Engineer: A phenylalanine sits in a loop of our target, a helix-turn-helix DNA binding domain protein, offering both its ring and its backbone to an 80-residue minibinder.

The target is: MPPHQLPSRALSVVDASGVPRRDIATSLGISATTLNRRLSGESPFKADELVGLANILGVKPSELL

The starting binder is: SRKEEEFERRLAELAAVFPIVSPDILVYVILKEAGPSEEEAERFTSRYAPDVKNYSPELRAALEDIAEEMERRLKEILSQ

Folding the sequences together gives this model.
């Protein structure tokens, strides 16, 4: 069995924030489906999306890595 | 060229460690670390991360935090 993979820090921070993902997606200008793909690691965050997410959540961008 | 091959290898290494970030962030970090000539930096940016030239000063400042954290984690990985 491969080593245990932890959820991304971005996923964990979003889940802990209590901010609805739909509201986050709207603020970033992406669909909720796209946001979910970003958080799962299926597609990477663009720079403005990652920094925008940090701003929405009130954290430093590095906390999302 | 040899410098291009080294850049591409570094880009692939960072992408494997940080799958959540797009290549434009990774290129920004590599160029910050390596300090290539202005001509090389523009060529790599144009090829791999064309949006970097349009980053606002605010976005660039925020990316410094990301760059510092990536460097810190890579050093930790290599020290293990």
């Amino acid at each position: 069995m491969p080593p245990h993979q932890l959820p991304s820090r971005a996923l964990s921070v979003v889940d802990a924030s209590g901010v609805p993902r739909r509201d986050i997606a709207t603020s970033l200008g992406i669909s909720a489906t796209t946001l979910n793909r970003r958080l799962s690691g299926e597609s990477p965050f663009k720079a403005d999306e990652l920094v925008g997410l940090a701003n929405i959540l009130g954290v430093k961008p590095s906390e999302l890595l | 060229s040899r410098k291009e091959e080294e850049f591409e290898r570094r880009l692939a290494e960072l992408a494997a460690v940080f799958p959540i970030v797009s290549p434009d962030i990774l290129v920004y970090v590599i160029l910050k670390e390596a300090g290539p000539s202005e001509e090389e930096a523009e060529r790599f940016t144009s090829r791999y991360a064309p949006d970097v030239k349009n980053y606002s000063p605010e976005l660039r400042a925020a990316l410094e935090d990301i760059a510092e954290e990536m460097e810190r984690r890579l050093k930790e990985i290599l020290s293990q």

How do they meet?

Analyst: Binder loop residues Ile20 and Ser22 form backbone hydrogen bonds with that residue, target Phe45. The binder's fifth helix runs past target Ala47, Leu50, Val51, Pro61, Ser62 and Leu65. All structures and outcomes here are computed predictions, and none has been confirmed by experiment. Each variant is compared with the template, the best design so far.

Engineer: What does Asp24 to Ile do, in the binder's second helix?

Analyst: The variant ranks worse. Asp24 only grazes target Ala47, and Ile24 finds no lasting partner. The binder loop also loses the packing of Ile20 against target Phe45 and of Ser22 against target Pro44, so the cost may be indirect.

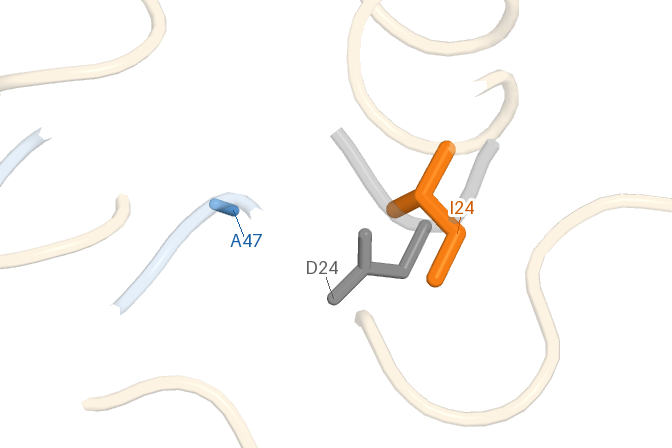
Asp24 to Ile near target Ala47, with the old side chain gray, the new one orange and target residues blue. Here and below, any dashes link polar atoms that lie close in one sampled model; some don't hold up in repeat predictions, and the text doesn't count them.

Engineer: And Ser22 to Tyr, in the loop itself?

Analyst: It ranks about the same, so Ser22 stays. Tyrosine keeps the contact with target Pro44 and the backbone pairing with target Phe45. It gives up serine's additional hydrogen bond to that backbone but leans against target Lys46.

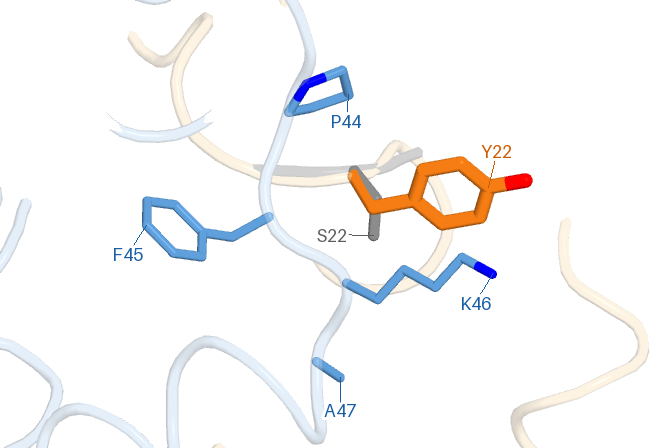
Ser22 to Tyr beside target Pro44, Phe45, Lys46 and Ala47.

Engineer: What about a small residue there, Ser22 to Ala?

Analyst: The predicted effect is neutral, and the template is unchanged. Alanine also drops the extra hydrogen bond while keeping target Pro44 and the backbone pairing, and binder Leu59 gains contact with target Asp48. The main chain seems to matter more here than the side chain.

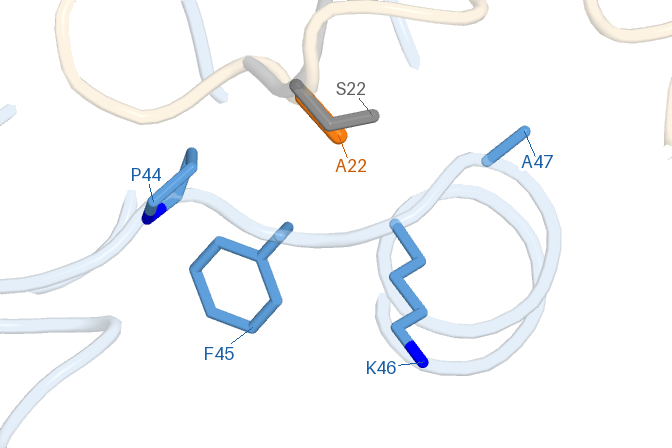
Ser22 to Ala with target residues Pro44 through Ala47.

Engineer: How does Ile66 to Val fare, in the fifth helix?

Analyst: This variant is predicted to bind more tightly and becomes the template. Ile66 rests against target Leu50 and Pro61, whereas Val66 meets target Pro61 and Leu65. Binder Ile20 now reaches that Leu65 too. Valine is still branched and nonpolar but one carbon smaller, which may let this hydrophobic patch fit together better.

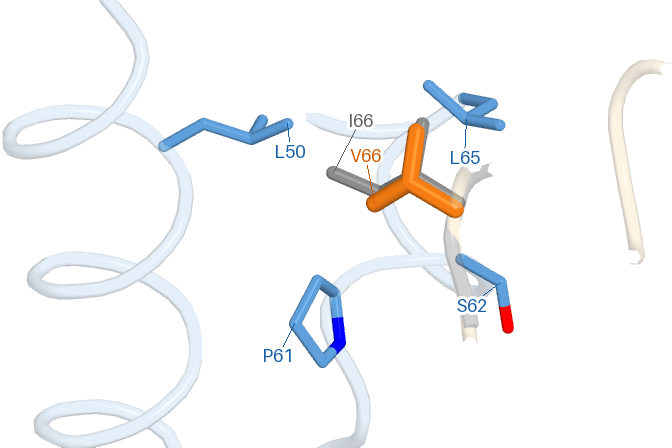
Ile66 to Val among target Leu50, Pro61, Ser62 and Leu65.

Engineer: What happens next door, with Asp65 to Thr?

Analyst: The predicted effect is negative. Asp65 lies against target Lys60 and Ser62 and hydrogen bonds to both the backbone and side chain of that serine. Thr65 merely brushes it. New contacts from binder Ile20 to target Ser8 and binder Leu63 to target Ala47 apparently cannot replace the carboxylate's bonds.

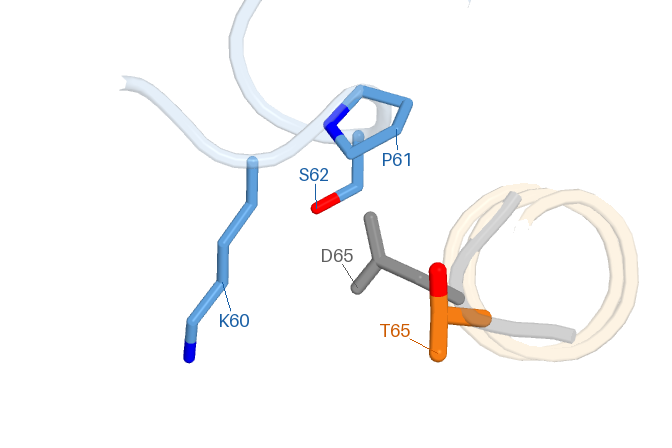
Asp65 to Thr facing target Lys60, Pro61 and Ser62.

Engineer: And Tyr55 to Asp, in the loop before that helix?

Analyst: It is predicted to bind more weakly. Tyr55 covers target Ala47, while the short, charged aspartate holds no steady contact. Binder Asp24 and Glu58 pick up target Ala47 and Val51 respectively, but binder Leu59 leaves that valine and binder Met70 leaves target Leu65. Losing the ring plausibly shifts the whole fit.

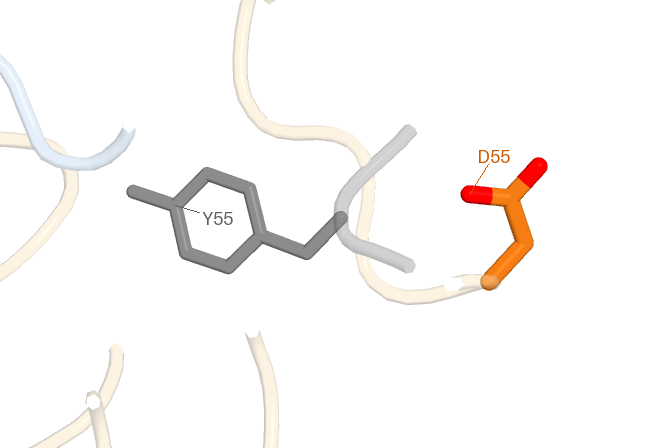
Tyr55 to Asp, with the old binder laid onto the new pose and no target residue near enough to draw.

Engineer: Suppose the edit adds a ring, Asp24 to Tyr?

Analyst: That ranks worse. The light touch on target Ala47 disappears. Binder Ser22 loses target Pro44 and its extra bond to target Phe45, although it gains target Lys46 and binder Leu63 gains target Ala47. Both replacements for Asp24 alter the loop's contacts, suggesting that a bulkier, less polar residue is unwelcome here.

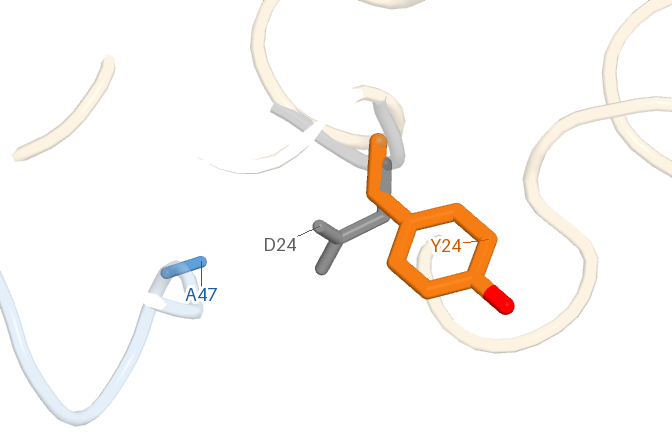
Asp24 to Tyr near target Ala47.

Engineer: What does Pro23 to Leu do, at the start of the second helix?

Analyst: The ranking hardly moves, and Pro23 stays. Neither residue keeps a contact with the target. Target Lys46 gains packing from binder Ser22 and a salt bridge with binder Asp51, without any evident benefit.

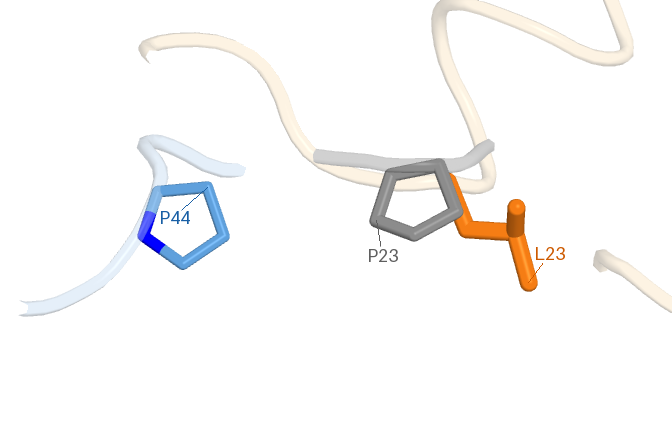
Pro23 to Leu near target Pro44.

Engineer: And the binder's Arg47 to Gln?

Analyst: Predicted binding is essentially unchanged, so the edit is not kept. This third-helix position does not engage the target with either side chain, which probably explains why its charge matters little.

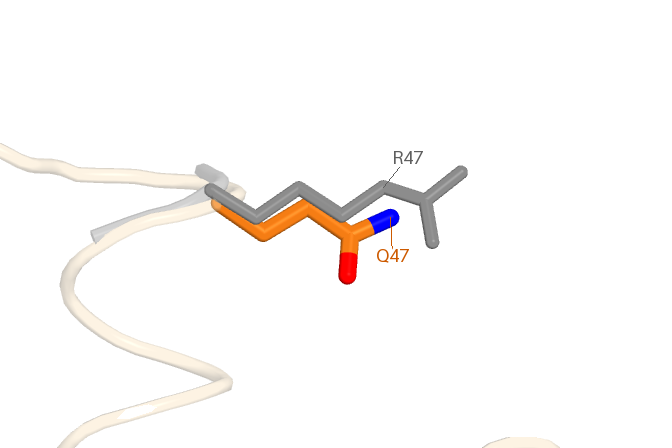
Binder Arg47 to Gln, with no target residue close enough to show.

Engineer: How about Ala62 to Val together with Glu69 to Thr?

Analyst: The pair ranks far worse. In the fifth helix, Ala62 sits against target Val51, but Val62 meets target Pro61 instead. Thr69 keeps glutamate's contacts with target Ser62 and Leu65. Elsewhere, target Leu65 loses binder Ile20, target Val51 loses binder Leu59, and target Phe45 loses the extra bond from binder Ser22. Crowding at position 62 is plausible, but neither edit is tested alone.

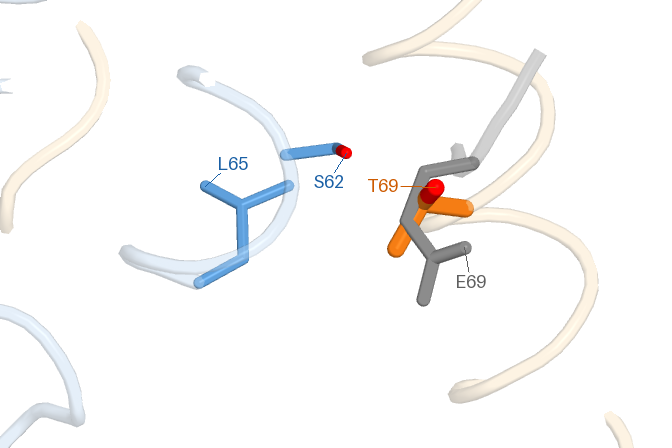
Glu69 to Thr beside target Ser62 and Leu65.

Engineer: In the same helix, what about Leu59 to Ile with Val66 to Arg?

Analyst: The predicted effect is strongly negative. In the template, Leu59 touches target Ala47, Asp48 and Val51, and Val66 touches target Pro61 and Leu65. The variant cannot be placed reliably on the target, so its contacts are unknown. A long, charged arginine probably suits that nonpolar patch poorly, though the altered branching at position 59 could contribute.

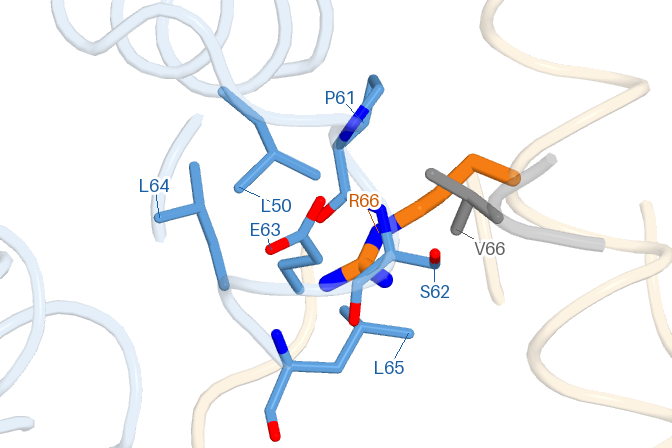
Val66 to Arg, with the variant laid onto the earlier design's pose, near target Leu50 and Pro61 through Leu65.

Engineer: What comes of Met70 to Ile, a turn further along?

Analyst: It ranks level with the template, which keeps Met70. Methionine lies against target Leu65, and isoleucine scarcely reaches it. Other contacts reshuffle: for instance, binder Pro23 replaces binder Ser22 against target Pro44, and binder Ile25 leaves target Ala47. Gains and losses may cancel.

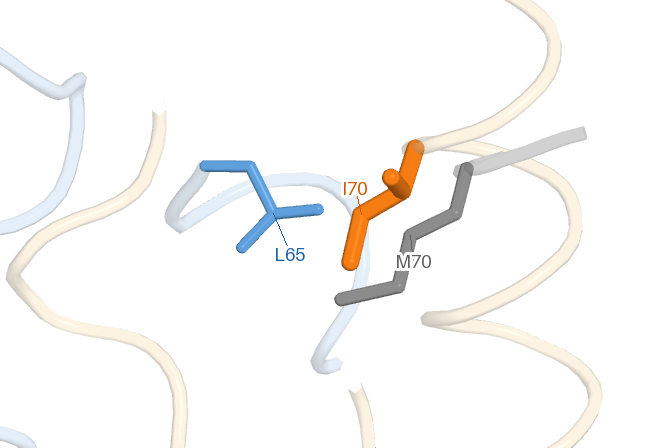
Met70 to Ile next to target Leu65.

Engineer: And Leu59 to Thr combined with Ala62 to Trp?

Analyst: This variant is predicted to bind far more weakly. Thr59 still touches target Ala47 and Val51 and now hydrogen bonds to target Asp48. Trp62 extends from target Val51 to Lys60 and Pro61, while binder Asp65 loses its packing against target Lys60 and Ser62. The large ring may crowd Asp65, or threonine may be a poor substitute for leucine's nonpolar bulk. The two effects cannot be separated.

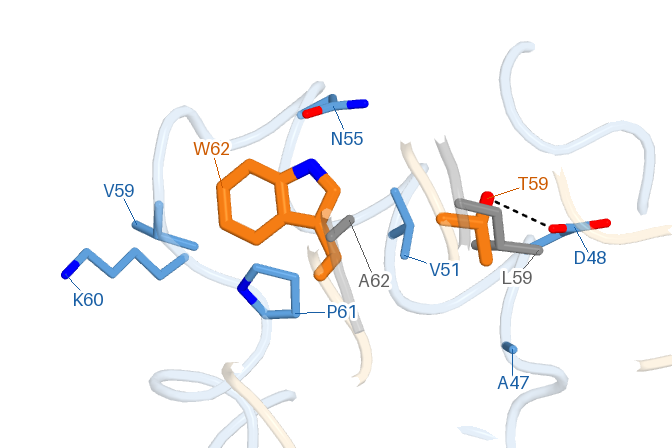
Leu59 to Thr and Ala62 to Trp, with target residues including Ala47, Asp48, Val51, Lys60 and Pro61.

Engineer: Back in the binder loop, what does Val21 to Leu do?

Analyst: It ranks better and joins Val66 in the template. Val21 only skims target Pro44, Phe45, Leu50 and Leu65. Leu21 settles against that Leu65, which binder Ile20 and Met70 give up. Binder Ser22 also gains target Lys46, and binder Leu63 gains target Ala47. Leucine's extra reach seems to turn several glancing contacts into one solid hydrophobic one.

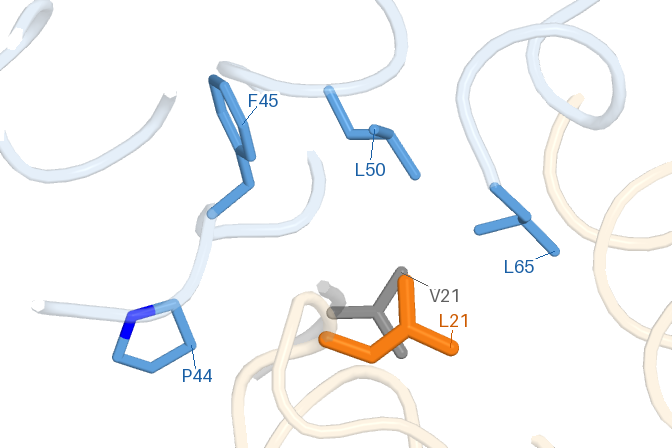
Val21 to Leu among target Pro44, Phe45, Leu50 and Leu65.

Engineer: What about Ser22 to Ala on this template, along with Leu74 to Glu?

Analyst: The predicted effect is positive, and both edits are carried forward. Ala22 keeps target Pro44, Lys46 and the backbone pairing with Phe45, losing serine's extra bond. Position 74, in the fifth helix, has no stable target contact before or after. Binder Asp24 gains target Lys46, and binder Ile25 gains target Leu50. Ala22 alone is neutral on the starting design and Glu74 is never tested alone, so neither can take the credit, and the contacts give no clear explanation.

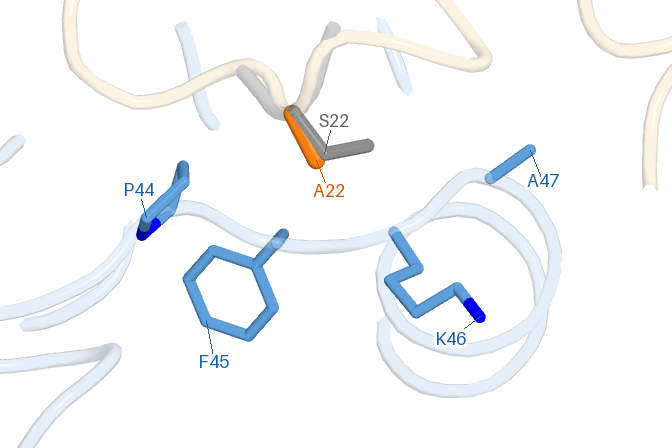
Ser22 to Ala alongside target Pro44, Phe45, Lys46 and Ala47.

Engineer: How does Asp65 to Glu compare?

Analyst: It ranks about the same, so Asp65 remains. Glutamate reproduces the packing against target Lys60 and Ser62 and both hydrogen bonds to that serine, although binder Asp51 loses its salt bridge to target Lys46. Taken with the threonine variant, this suggests that the carboxylate matters more than its exact reach.

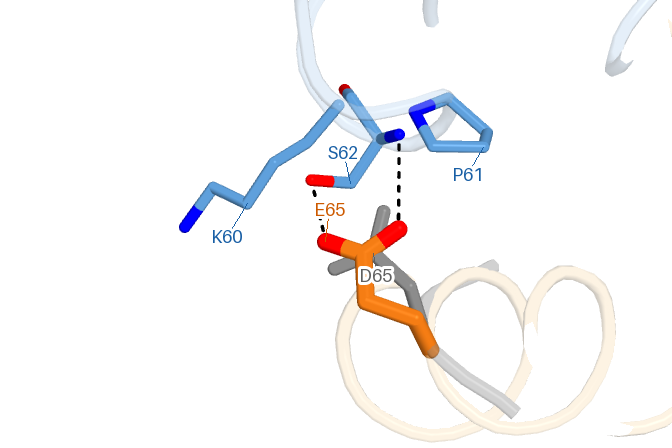
Asp65 to Glu facing target Lys60, Pro61 and Ser62.

Engineer: Which design ranks best overall?

Analyst: The one carrying Val21 to Leu, Ser22 to Ala, Ile66 to Val and Leu74 to Glu. It ranks far better than the start, and its interface is predicted with confidence.

Its sequence is: SRKEEEFERRLAELAAVFPILAPDILVYVILKEAGPSEEEAERFTSRYAPDVKNYSPELRAALEDVAEEMERREKEILSQ

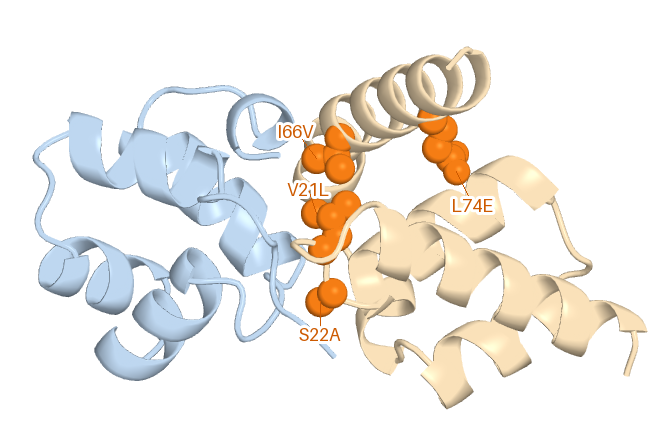
The whole final complex, with the target pale blue, the binder pale orange and side chains that differ from the start as orange spheres.

Engineer: So what does this target want from a binder?

Analyst: The predictions favor a loop whose backbone pairs with target Phe45 through binder positions 20 and 22, with serine, alanine or tyrosine all tolerated at 22. They favor nonpolar side chains of well-matched size: leucine at 21 against target Leu65, and valine at 66 against target Pro61. Binder Ile25, Tyr55, Leu59, Ala62 and Leu63 cover the surface around target Ala47 and Val51, while binder Glu69 and Arg73 flank target Leu65. A carboxylate at binder position 65, from aspartate or glutamate, supplies hydrogen bonds to target Ser62.

They disfavor isoleucine or tyrosine in place of binder Asp24, aspartate at 55 and threonine at 65. Larger residues at 62, arginine at 66 and replacements for Leu59 or Glu69 also call for caution, though that evidence comes only from paired edits.